The target was a DUF1905 domain-containing protein from the Terrabacteria group.

Target sequence: MHIVFDGEIIFWRGPAPWYFVTVPEVESREIKAISNVVTYGWGVIPVRVRIGDTEWKTSLFPKDDRYLVPIKADIRKAEQLEEGDEVTVELEIQE

Starting antibody Fv, with each chain numbered sequentially: VH: DVQLQESGPGLVKPSQSLSLTCTVTGYSNLNKVSSNWIRQFPGNKLEWMGYINGRGNTVYNPSLKSRISITRDTSKNQFFLQLNSVTTEDTATYYCAISNTTTNYWGQGTLVTVSA VL: DIVLTQSPTIMSVSPGEKVTLTCSASSSSPYDFLYWYQQKPGSSPKVWIYSIIFLASGVPARFSGSGSGTSYSLTISSMEAEDAASYFCLQVYNKIATFGGGTKLELK

A model of the two together, with the target as the first chain:
Amino acid sequence: MHIVFDGEIIFWRGPAPWYFVTVPEVESREIKAISNVVTYGWGVIPVRVRIGDTEWKTSLFPKDDRYLVPIKADIRKAEQLEEGDEVTVELEIQE
Amino acid sequence: DVQLQESGPGLVKPSQSLSLTCTVTGYSNLNKVSSNWIRQFPGNKLEWMGYINGRGNTVYNPSLKSRISITRDTSKNQFFLQLNSVTTEDTATYYCAISNTTTNYWGQGTLVTVSA
Amino acid sequence: DIVLTQSPTIMSVSPGEKVTLTCSASSSSPYDFLYWYQQKPGSSPKVWIYSIIFLASGVPARFSGSGSGTSYSLTISSMEAEDAASYFCLQVYNKIATFGGGTKLELK
Repeated sequence: MHIVFDGEIIFWRGPAPWYFVTVPEVESREIKAISNVVTYGWGVIPVRVRIGDTEWKTSLFPKDDRYLVPIKADIRKAEQLEEGDEVTVELEIQE
Repeated sequence: DVQLQESGPGLVKPSQSLSLTCTVTGYSNLNKVSSNWIRQFPGNKLEWMGYINGRGNTVYNPSLKSRISITRDTSKNQFFLQLNSVTTEDTATYYCAISNTTTNYWGQGTLVTVSA
Repeated sequence: DIVLTQSPTIMSVSPGEKVTLTCSASSSSPYDFLYWYQQKPGSSPKVWIYSIIFLASGVPARFSGSGSGTSYSLTISSMEAEDAASYFCLQVYNKIATFGGGTKLELK
């Protein structure tokens, strides 16, 4: 499954700070519909992500009936990303 | 209320096969979850044994690969563990569990003792 | 295979103390996935923290999760009697789930 969407970099100010992009509702439903096939068990959904010129692997973080894409510090530095920036995100989910 | 219940013999002799059933009630479609077996040894160490996914594909812990089989009967909302050639080191509490991105339910566990 | 090491095996703390439980992976996973489970005697394990940082439903706000790469932590800002339990970390890599050896947290 290949998904492309636009989203805003958000800051999660929990006890441990994280940066995410939220997968939109329609795309989250599409991912959920195949999750039983693509998961590694335990609800882990491995993904390959591209923003700009940077591609990396992670897993989708489920939250509030959506999925969050974690954006780690090395990725934010490489693409000069800050909270509030709008980005185009490409996700690849291997069946 | 979703409930999982392990059932099967509590005593198994060495070299025999351990067979357990997980019965899921109160909701659930096994085509929508991964169905897992986990065991807990004396001394509390947990080991994930394997799963069968919503399409019927299996993944096993490599430490058990030659001895383990996980199957299911979706019409009865059940899935099964078979562990061959058991030894006393297989004495543990066996849990079944179902999971997806929004679901994580465990049974209460059943003790299986492997003894002559 | 990934090995998850939790140290110490047993930790005794007084009420009100800050608690930090650690989980160390033998290698880094590209998937950034770690769960914490709480288990009390006579009960099955319960998901306590999922996706490294998110508290499961009903988990008190004094709990938090952190970490990345090979090092992860569960923190209790102020120990309470009900927090006495065994805590296990879980990682999934290449479809294989691995539990840590667990830390038994006791009230002193």

All structures and effects described here were computed, not measured, with each design scored at its predicted interface.

Step 1 combined heavy N100Y with light I53L+K95G. Heavy Asn100 had grazed target Trp42 and Gly43, light Ile53 had rested on Trp18 and Phe20, and light Lys95 on Tyr40. Predicted binding was essentially unchanged, and the starting design remained the baseline. Leu53 kept both aromatic partners and Tyr100 reached target Lys32, but Gly95 nearly lost Tyr40, so gains and losses may have cancelled.

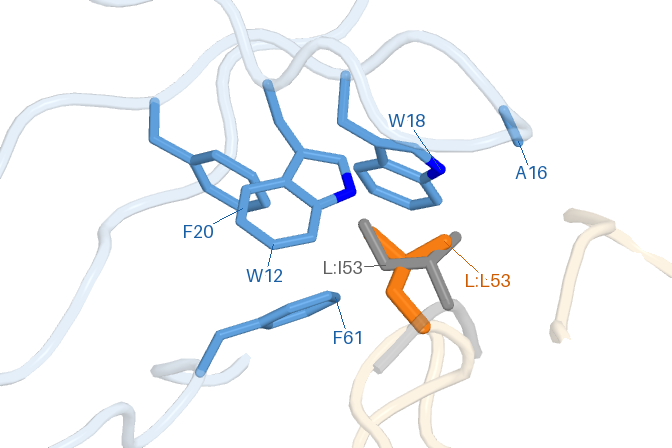
Light I53L near target Trp18 and Phe20, with the old side chain gray, the new one orange and target residues blue. Here and below, any dashes link polar atoms that lie close in one sampled model; some don't hold up in repeat predictions, and the text doesn't count them.

Step 2 made light F33D+S51G, at residues that had contacted target Val44 and Phe61, respectively. The variant scored level with the baseline and was not kept. Both contacts faded, perhaps offset by new ones elsewhere, including a hydrogen bond from heavy Ser99 to the target Gly41 backbone.

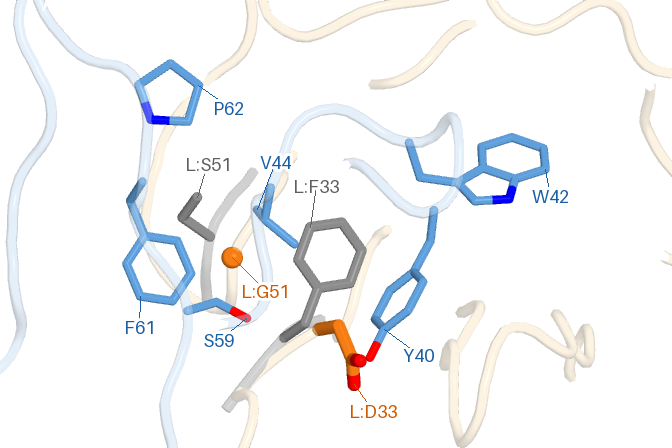
Light F33D+S51G beside target Val44 and Phe61.

In step 3, heavy S99N accompanied light K95G. The serine had skimmed target Trp42 and Gly43, and the lysine had lain against Tyr40. Predicted binding again held steady, leaving the baseline in place. Asn99 only brushed Trp42, and Gly95 gave up most of the Tyr40 contact, suggesting that the lysine side chain was dispensable here.

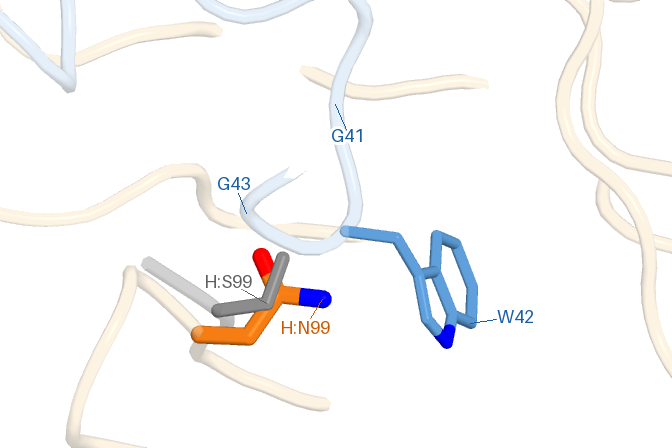
Heavy S99N near target Trp42 and Gly43.

Step 4 paired heavy T101S with light Y31F. Thr101 had touched target Gly43, Ile45 and Tyr67, while Tyr31 had packed against Tyr40, Pro46 and Thr58 and hydrogen-bonded to Tyr40 and Ser59. The score showed no real difference, and neither substitution was retained. Ser101 traded some packing for a hydrogen bond to Tyr67. Phe31 lost the hydrogen bonds but kept the packing, which probably mattered more.

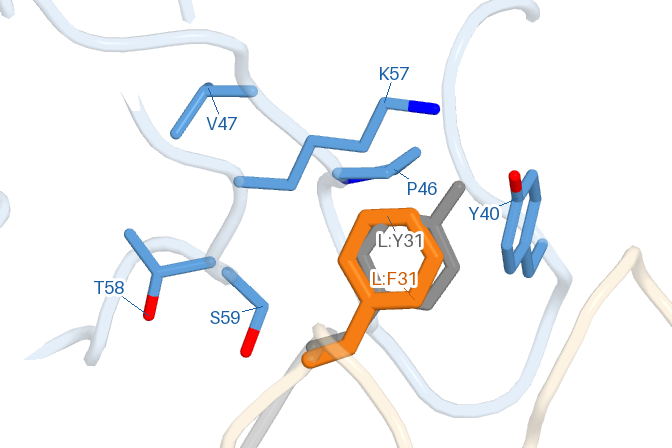
Light Y31F among target Tyr40, Pro46 and Thr58.

Step 5 introduced heavy T101D+T102D and light F33Y. Thr101 had lain against target Gly43, Ile45 and Tyr67, Thr102 had lacked a steady partner, and Phe33 had touched Val44. Predicted binding was stronger, and this design became the baseline. Both aspartates formed salt bridges with target Lys32, and Asp101 added a hydrogen bond to Tyr67 and contact with Pro62. Tyr33 also reached Ser59. Charge pairing was the likeliest benefit, although no substitution was tested alone.

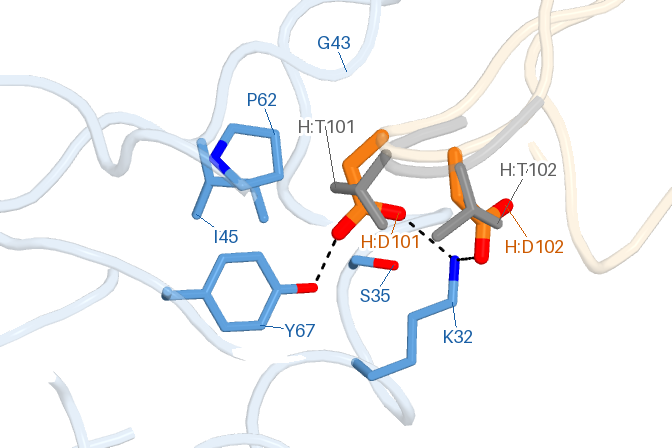
Heavy T101D+T102D near target Lys32 and Tyr67.

Step 6 tested heavy N53F+D102K with light P30I. Asp102 had been paired with target Lys32, whereas Asn53 had only grazed Asn36, and Pro30 had brushed Lys57 and Thr58. The design was far inferior by the score and was discarded. Lys102 bonded to the target Asp64 backbone, Ile30 packed against Lys57, and Phe53 made only glancing contacts. Replacing a salt bridge with a like charge near target Lys32 plausibly contributed to the drop.

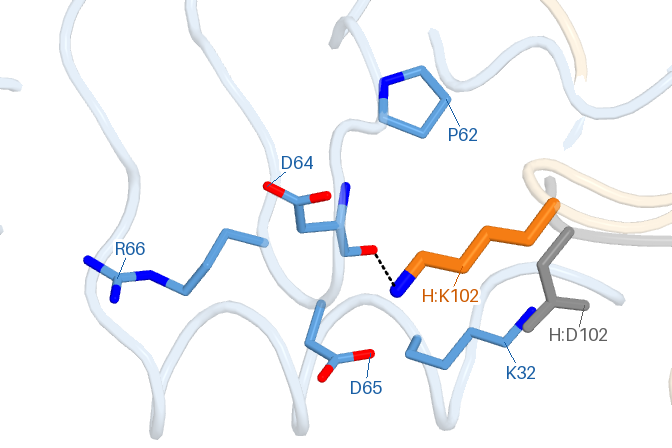
Heavy D102K near target Lys32 and Asp64.

Step 7 comprised heavy D101Q and light Y31I+S51H. Asp101 had bridged to target Lys32 amid close packing, Tyr31 had covered Tyr40, Pro46, Lys57 and Thr58, and Ser51 had touched Phe61. Weaker predicted binding left the baseline standing. Gln101 still bonded to Tyr67 but lost Lys32, Gly43 and Ile45, and Ile31 lost Pro46 and Lys57. These losses apparently outweighed additions such as the contact between His51 and target Pro62.

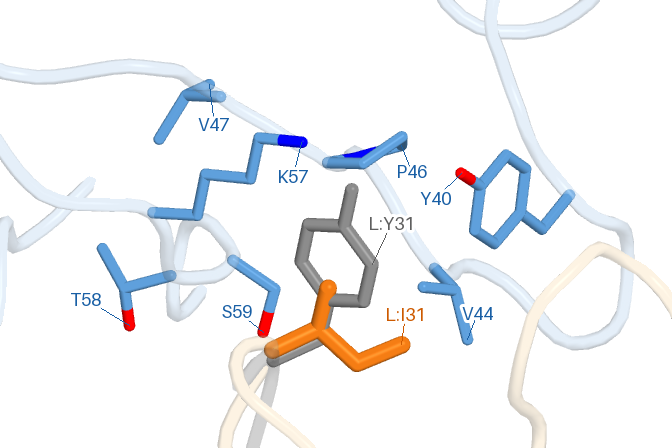
Light Y31I among target Tyr40, Pro46, Lys57 and Thr58.

Heavy S99A and light Y50M followed in step 8. Ser99 had rested on target Trp42, and Tyr50 had just reached Pro62 and Lys63. The result was comparable by the score and was not adopted. Ala99 preserved the Trp42 contact while Met50 made no steady contact, implying that neither the serine hydroxyl nor the tyrosine ring contributed much.

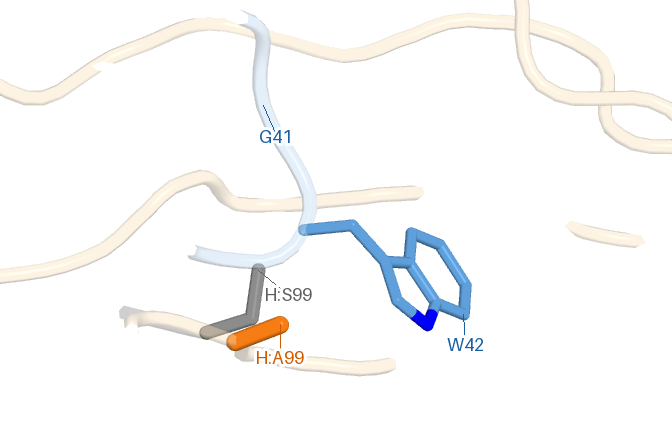
Heavy S99A beside target Gly41 and Trp42.

Step 9 joined heavy G54M+S99G to light F54L. Heavy Gly54 had skimmed target Asn36, Ser99 had touched Trp42, and light Phe54 had nestled among Trp12, Phe61, Lys63 and Leu68. Predicted binding weakened, so the substitutions were dropped. Met54 packed against Asn36, but Leu54 kept only Lys63, and both Gly99 and heavy Trp106 lost Trp42. Thinner packing at two hydrophobic sites was the probable cost.

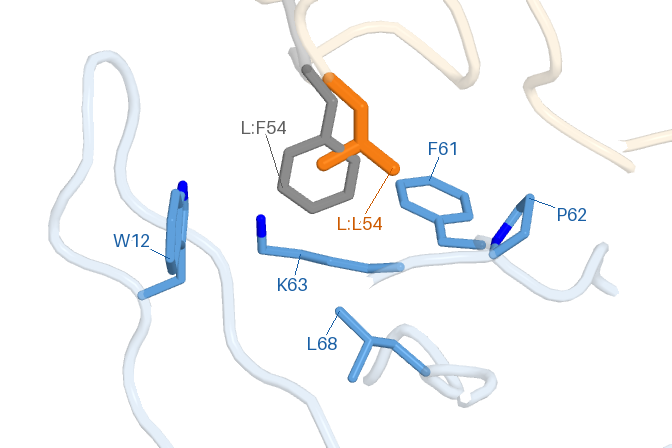
Light F54L near target Trp12, Phe61, Lys63 and Leu68.

Step 10 made light S51D+K95Q, where the serine had contacted target Phe61 and the lysine Tyr40. The variant proved much inferior by the score and was set aside. Both contacts persisted, though heavy Asp101 lost Pro62 and light Ile52 lost Trp18. The contacts did not readily explain so large a drop, but burying a carboxylate against Phe61 may have been costly.

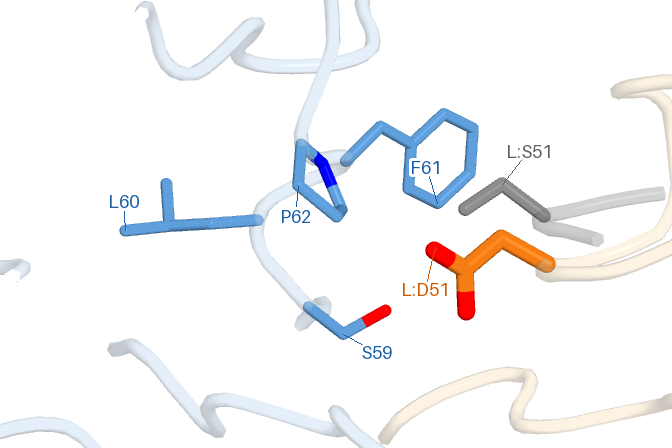
Light S51D beside target Phe61 and Pro62.

In step 11, heavy R55F and light I53Y replaced an arginine lying on target Val37 and an isoleucine lying on Trp12, Trp18 and Phe20. Predicted binding was far weaker, and the baseline stood. Phe55 kept Val37. Tyr53 gained Ala16 and Phe61 but lost Phe20, while neighbouring light Ile52 lost Trp18. The ring may have been too bulky for a site that had accepted leucine, although the arginine's removal could also have mattered.

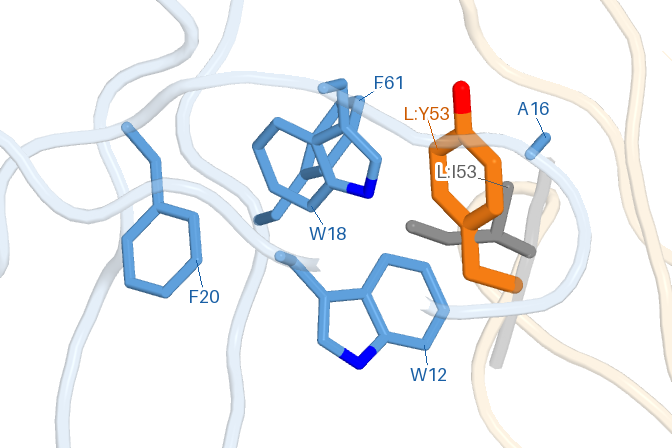
Light I53Y among target Trp12, Trp18, Phe20 and Phe61.

Step 12 introduced light P30D+A97P. Pro30 had grazed target Lys57 and Thr58, and Ala97 had touched Trp42. This pair was superior by the score and was carried into the baseline. The contacts offered no explanation, since Asp30 remained peripheral and Pro97 had no steady partner in this model. Longer-range attraction to target Lys57, or stiffening of CDR-L3 by proline, might have helped.

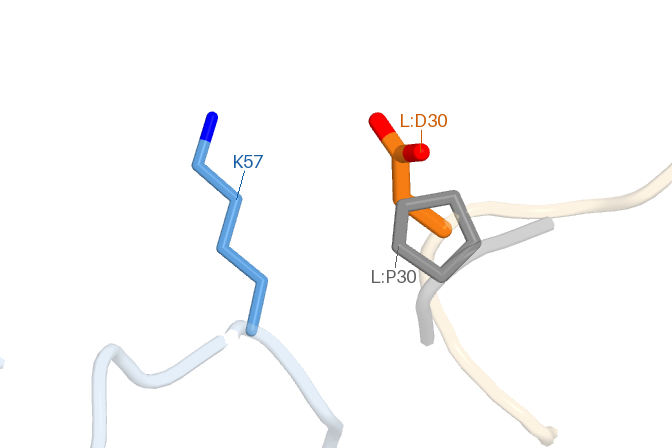
Light P30D near target Lys57.

Step 13 examined light Y31F+D32H. Tyr31 had packed against target Tyr40, Pro46, Lys57 and Thr58, and Asp32 had formed a salt bridge with Lys72. Predicted binding became much weaker, and the pair was rejected. Phe31 kept all of that packing, whereas His32 had no steady target contact. Because Y31F had appeared tolerated in step 4, the lost salt bridge was the likelier cause.

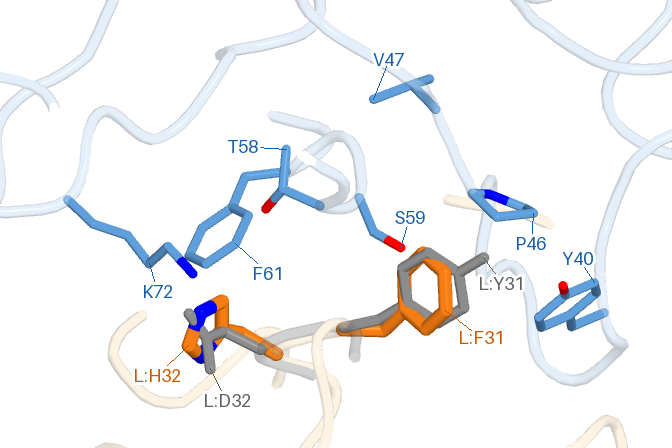
Light Y31F+D32H near target Tyr40, Thr58 and Lys72.

Step 14 combined heavy S34H with light Y31Q. Ser34 had brushed target Thr39 and Gly41, and Tyr31 had spanned Tyr40, Pro46, Lys57 and Thr58. By the score the design was inferior, and it was not kept. His34 bonded to the target Asn36 backbone and packed against Thr39. Gln31 hydrogen-bonded to Tyr40 and Ser59 but no longer packed against Tyr40, suggesting that polar contacts were a poor replacement for the ring.

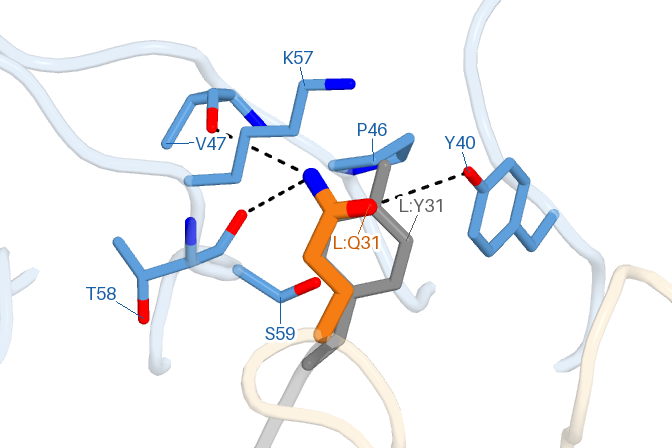
Light Y31Q among target Tyr40, Pro46 and Ser59.

Step 15 revisited heavy S99N, now with the reversion light Y33F. Ser99 had touched target Trp42, and Tyr33 had touched Val44. Stronger predicted binding made this the new baseline. Asn99 maintained the Trp42 contact, and Phe33 packed against both Trp42 and Val44. Heavy Asp101 gained a hydrogen bond to target Ser35, and light Asp32 engaged Ser59 and Phe61. The benefit may have come from a closer overall fit and could not be assigned to either substitution.

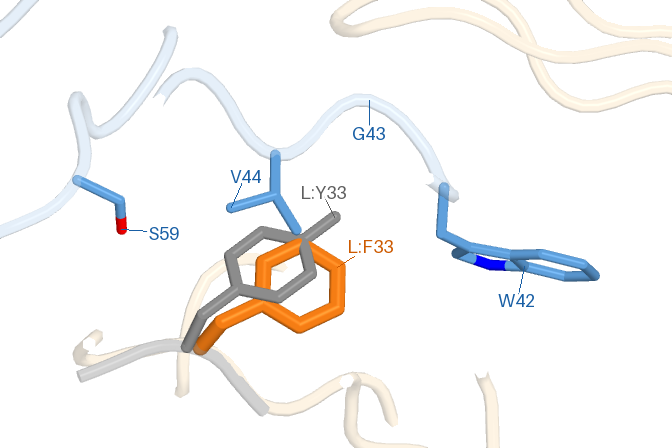
Light Y33F beside target Trp42 and Val44.

Step 16 made heavy N36Y+D102W, at residues that had packed against target Trp42 and paired with target Lys32, respectively. The outcome was far inferior by the score, and the baseline was unchanged. Tyr36 bonded to the Trp42 backbone and Trp102 lay on Pro62, Asp65 and Tyr67, but the salt bridge vanished. Heavy Asn99 and Asp101 also lost packing, as though the large rings had unsettled CDR-H3.

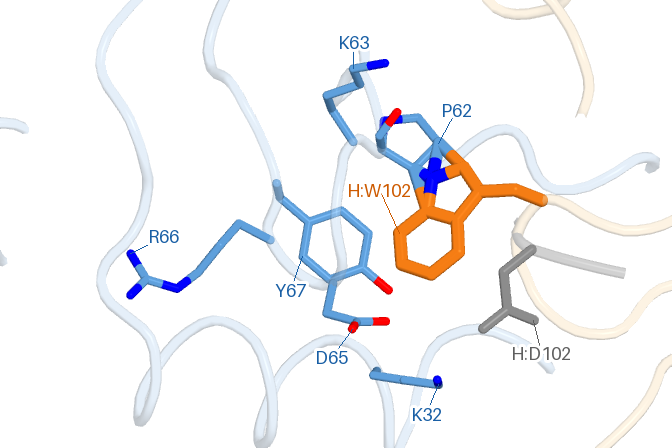
Heavy D102W near target Lys32, Pro62, Asp65 and Tyr67.

Step 17 paired heavy D101E with light I52T. Asp101 had bonded to target Lys32, Ser35 and Tyr67, and Ile52 had rested on Trp18. Predicted binding was weaker, and both substitutions were discarded. Glu101 reproduced the aspartate's contacts, but Thr52 lost Trp18, and light Asp32 lost its hold on Thr58, Ser59 and Phe61. The light-chain losses seemed the likelier cause, though the longer glutamate might have shifted the fit.

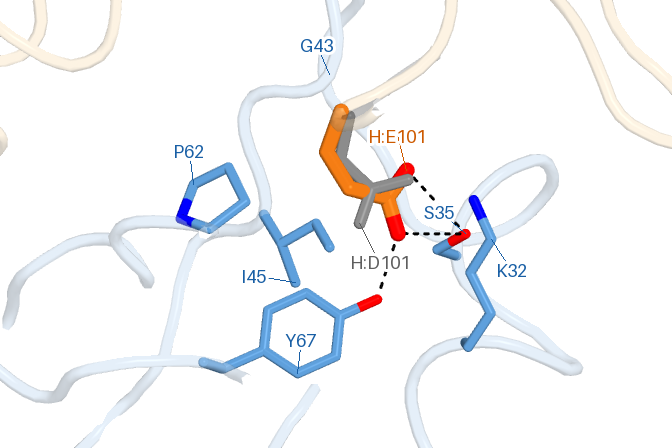
Heavy D101E among target Lys32, Ser35 and Tyr67.

Step 18 tested heavy K32R+D101P with light F33Y. Heavy Lys32 had grazed target Asn36, Asp101 had bonded to target Lys32, Ser35 and Tyr67, and Phe33 had touched Trp42 and Val44. The variant was inferior by the score and was not adopted. Arg32 stayed peripheral, and Tyr33 lost Trp42. Pro101 preserved the packing but formed no salt bridge or hydrogen bonds, which probably accounted for part of the decline.

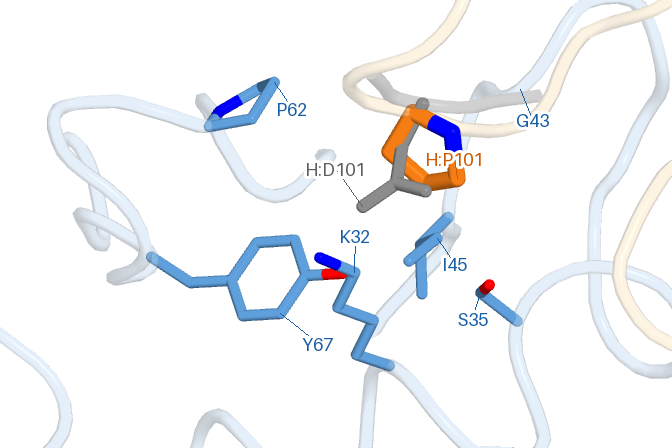
Heavy D101P among target Lys32, Ser35 and Tyr67.

The best design overall was the step 15 baseline, carrying heavy S99N+T101D+T102D and light P30D+A97P. Its interface was modelled with confidence, and its predicted binding was far stronger than that of the starting design.

Final sequence: VH: DVQLQESGPGLVKPSQSLSLTCTVTGYSNLNKVSSNWIRQFPGNKLEWMGYINGRGNTVYNPSLKSRISITRDTSKNQFFLQLNSVTTEDTATYYCAINNDDTNYWGQGTLVTVSA VL: DIVLTQSPTIMSVSPGEKVTLTCSASSSSDYDFLYWYQQKPGSSPKVWIYSIIFLASGVPARFSGSGSGTSYSLTISSMEAEDAASYFCLQVYNKIPTFGGGTKLELK

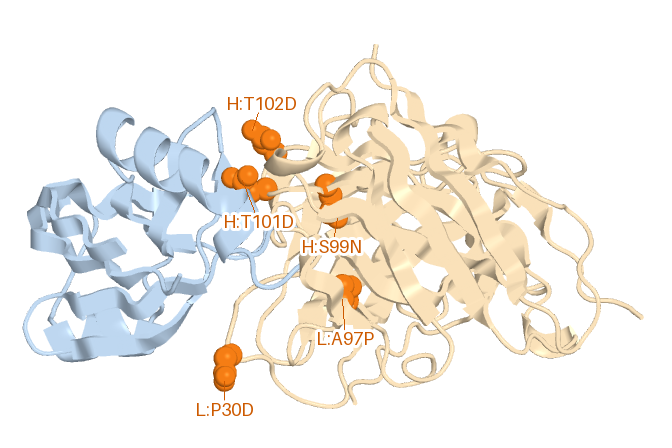
The final complex, with the target pale blue, the binder pale orange and side chains that differ from the start as orange spheres.

Overall, the predictions favored acidic side chains facing the target's lysines: heavy Asp101 and Asp102 at Lys32, and light Asp32 at Lys72. They also favored a largely hydrophobic enclosure for target Trp42, including heavy Ile38, Trp48 and Trp106 and light Phe33, Tyr35, Tyr37, Leu90 and Phe99, though most of these were never varied. An aromatic ring at light 31 suited target Tyr40 and Pro46. Aliphatic residues at light 52 and 53, with phenylalanine at light 54, suited the patch formed by target Trp12, Trp18, Phe20 and Phe61.

Because substitutions were tested in groups, the features to avoid were inferred. The predictions disfavored designs that removed any of the three acidic charges, placed a carboxylate at light 51, enlarged light 53 to tyrosine, or reduced hydrophobic packing at light 31, 52 or 54.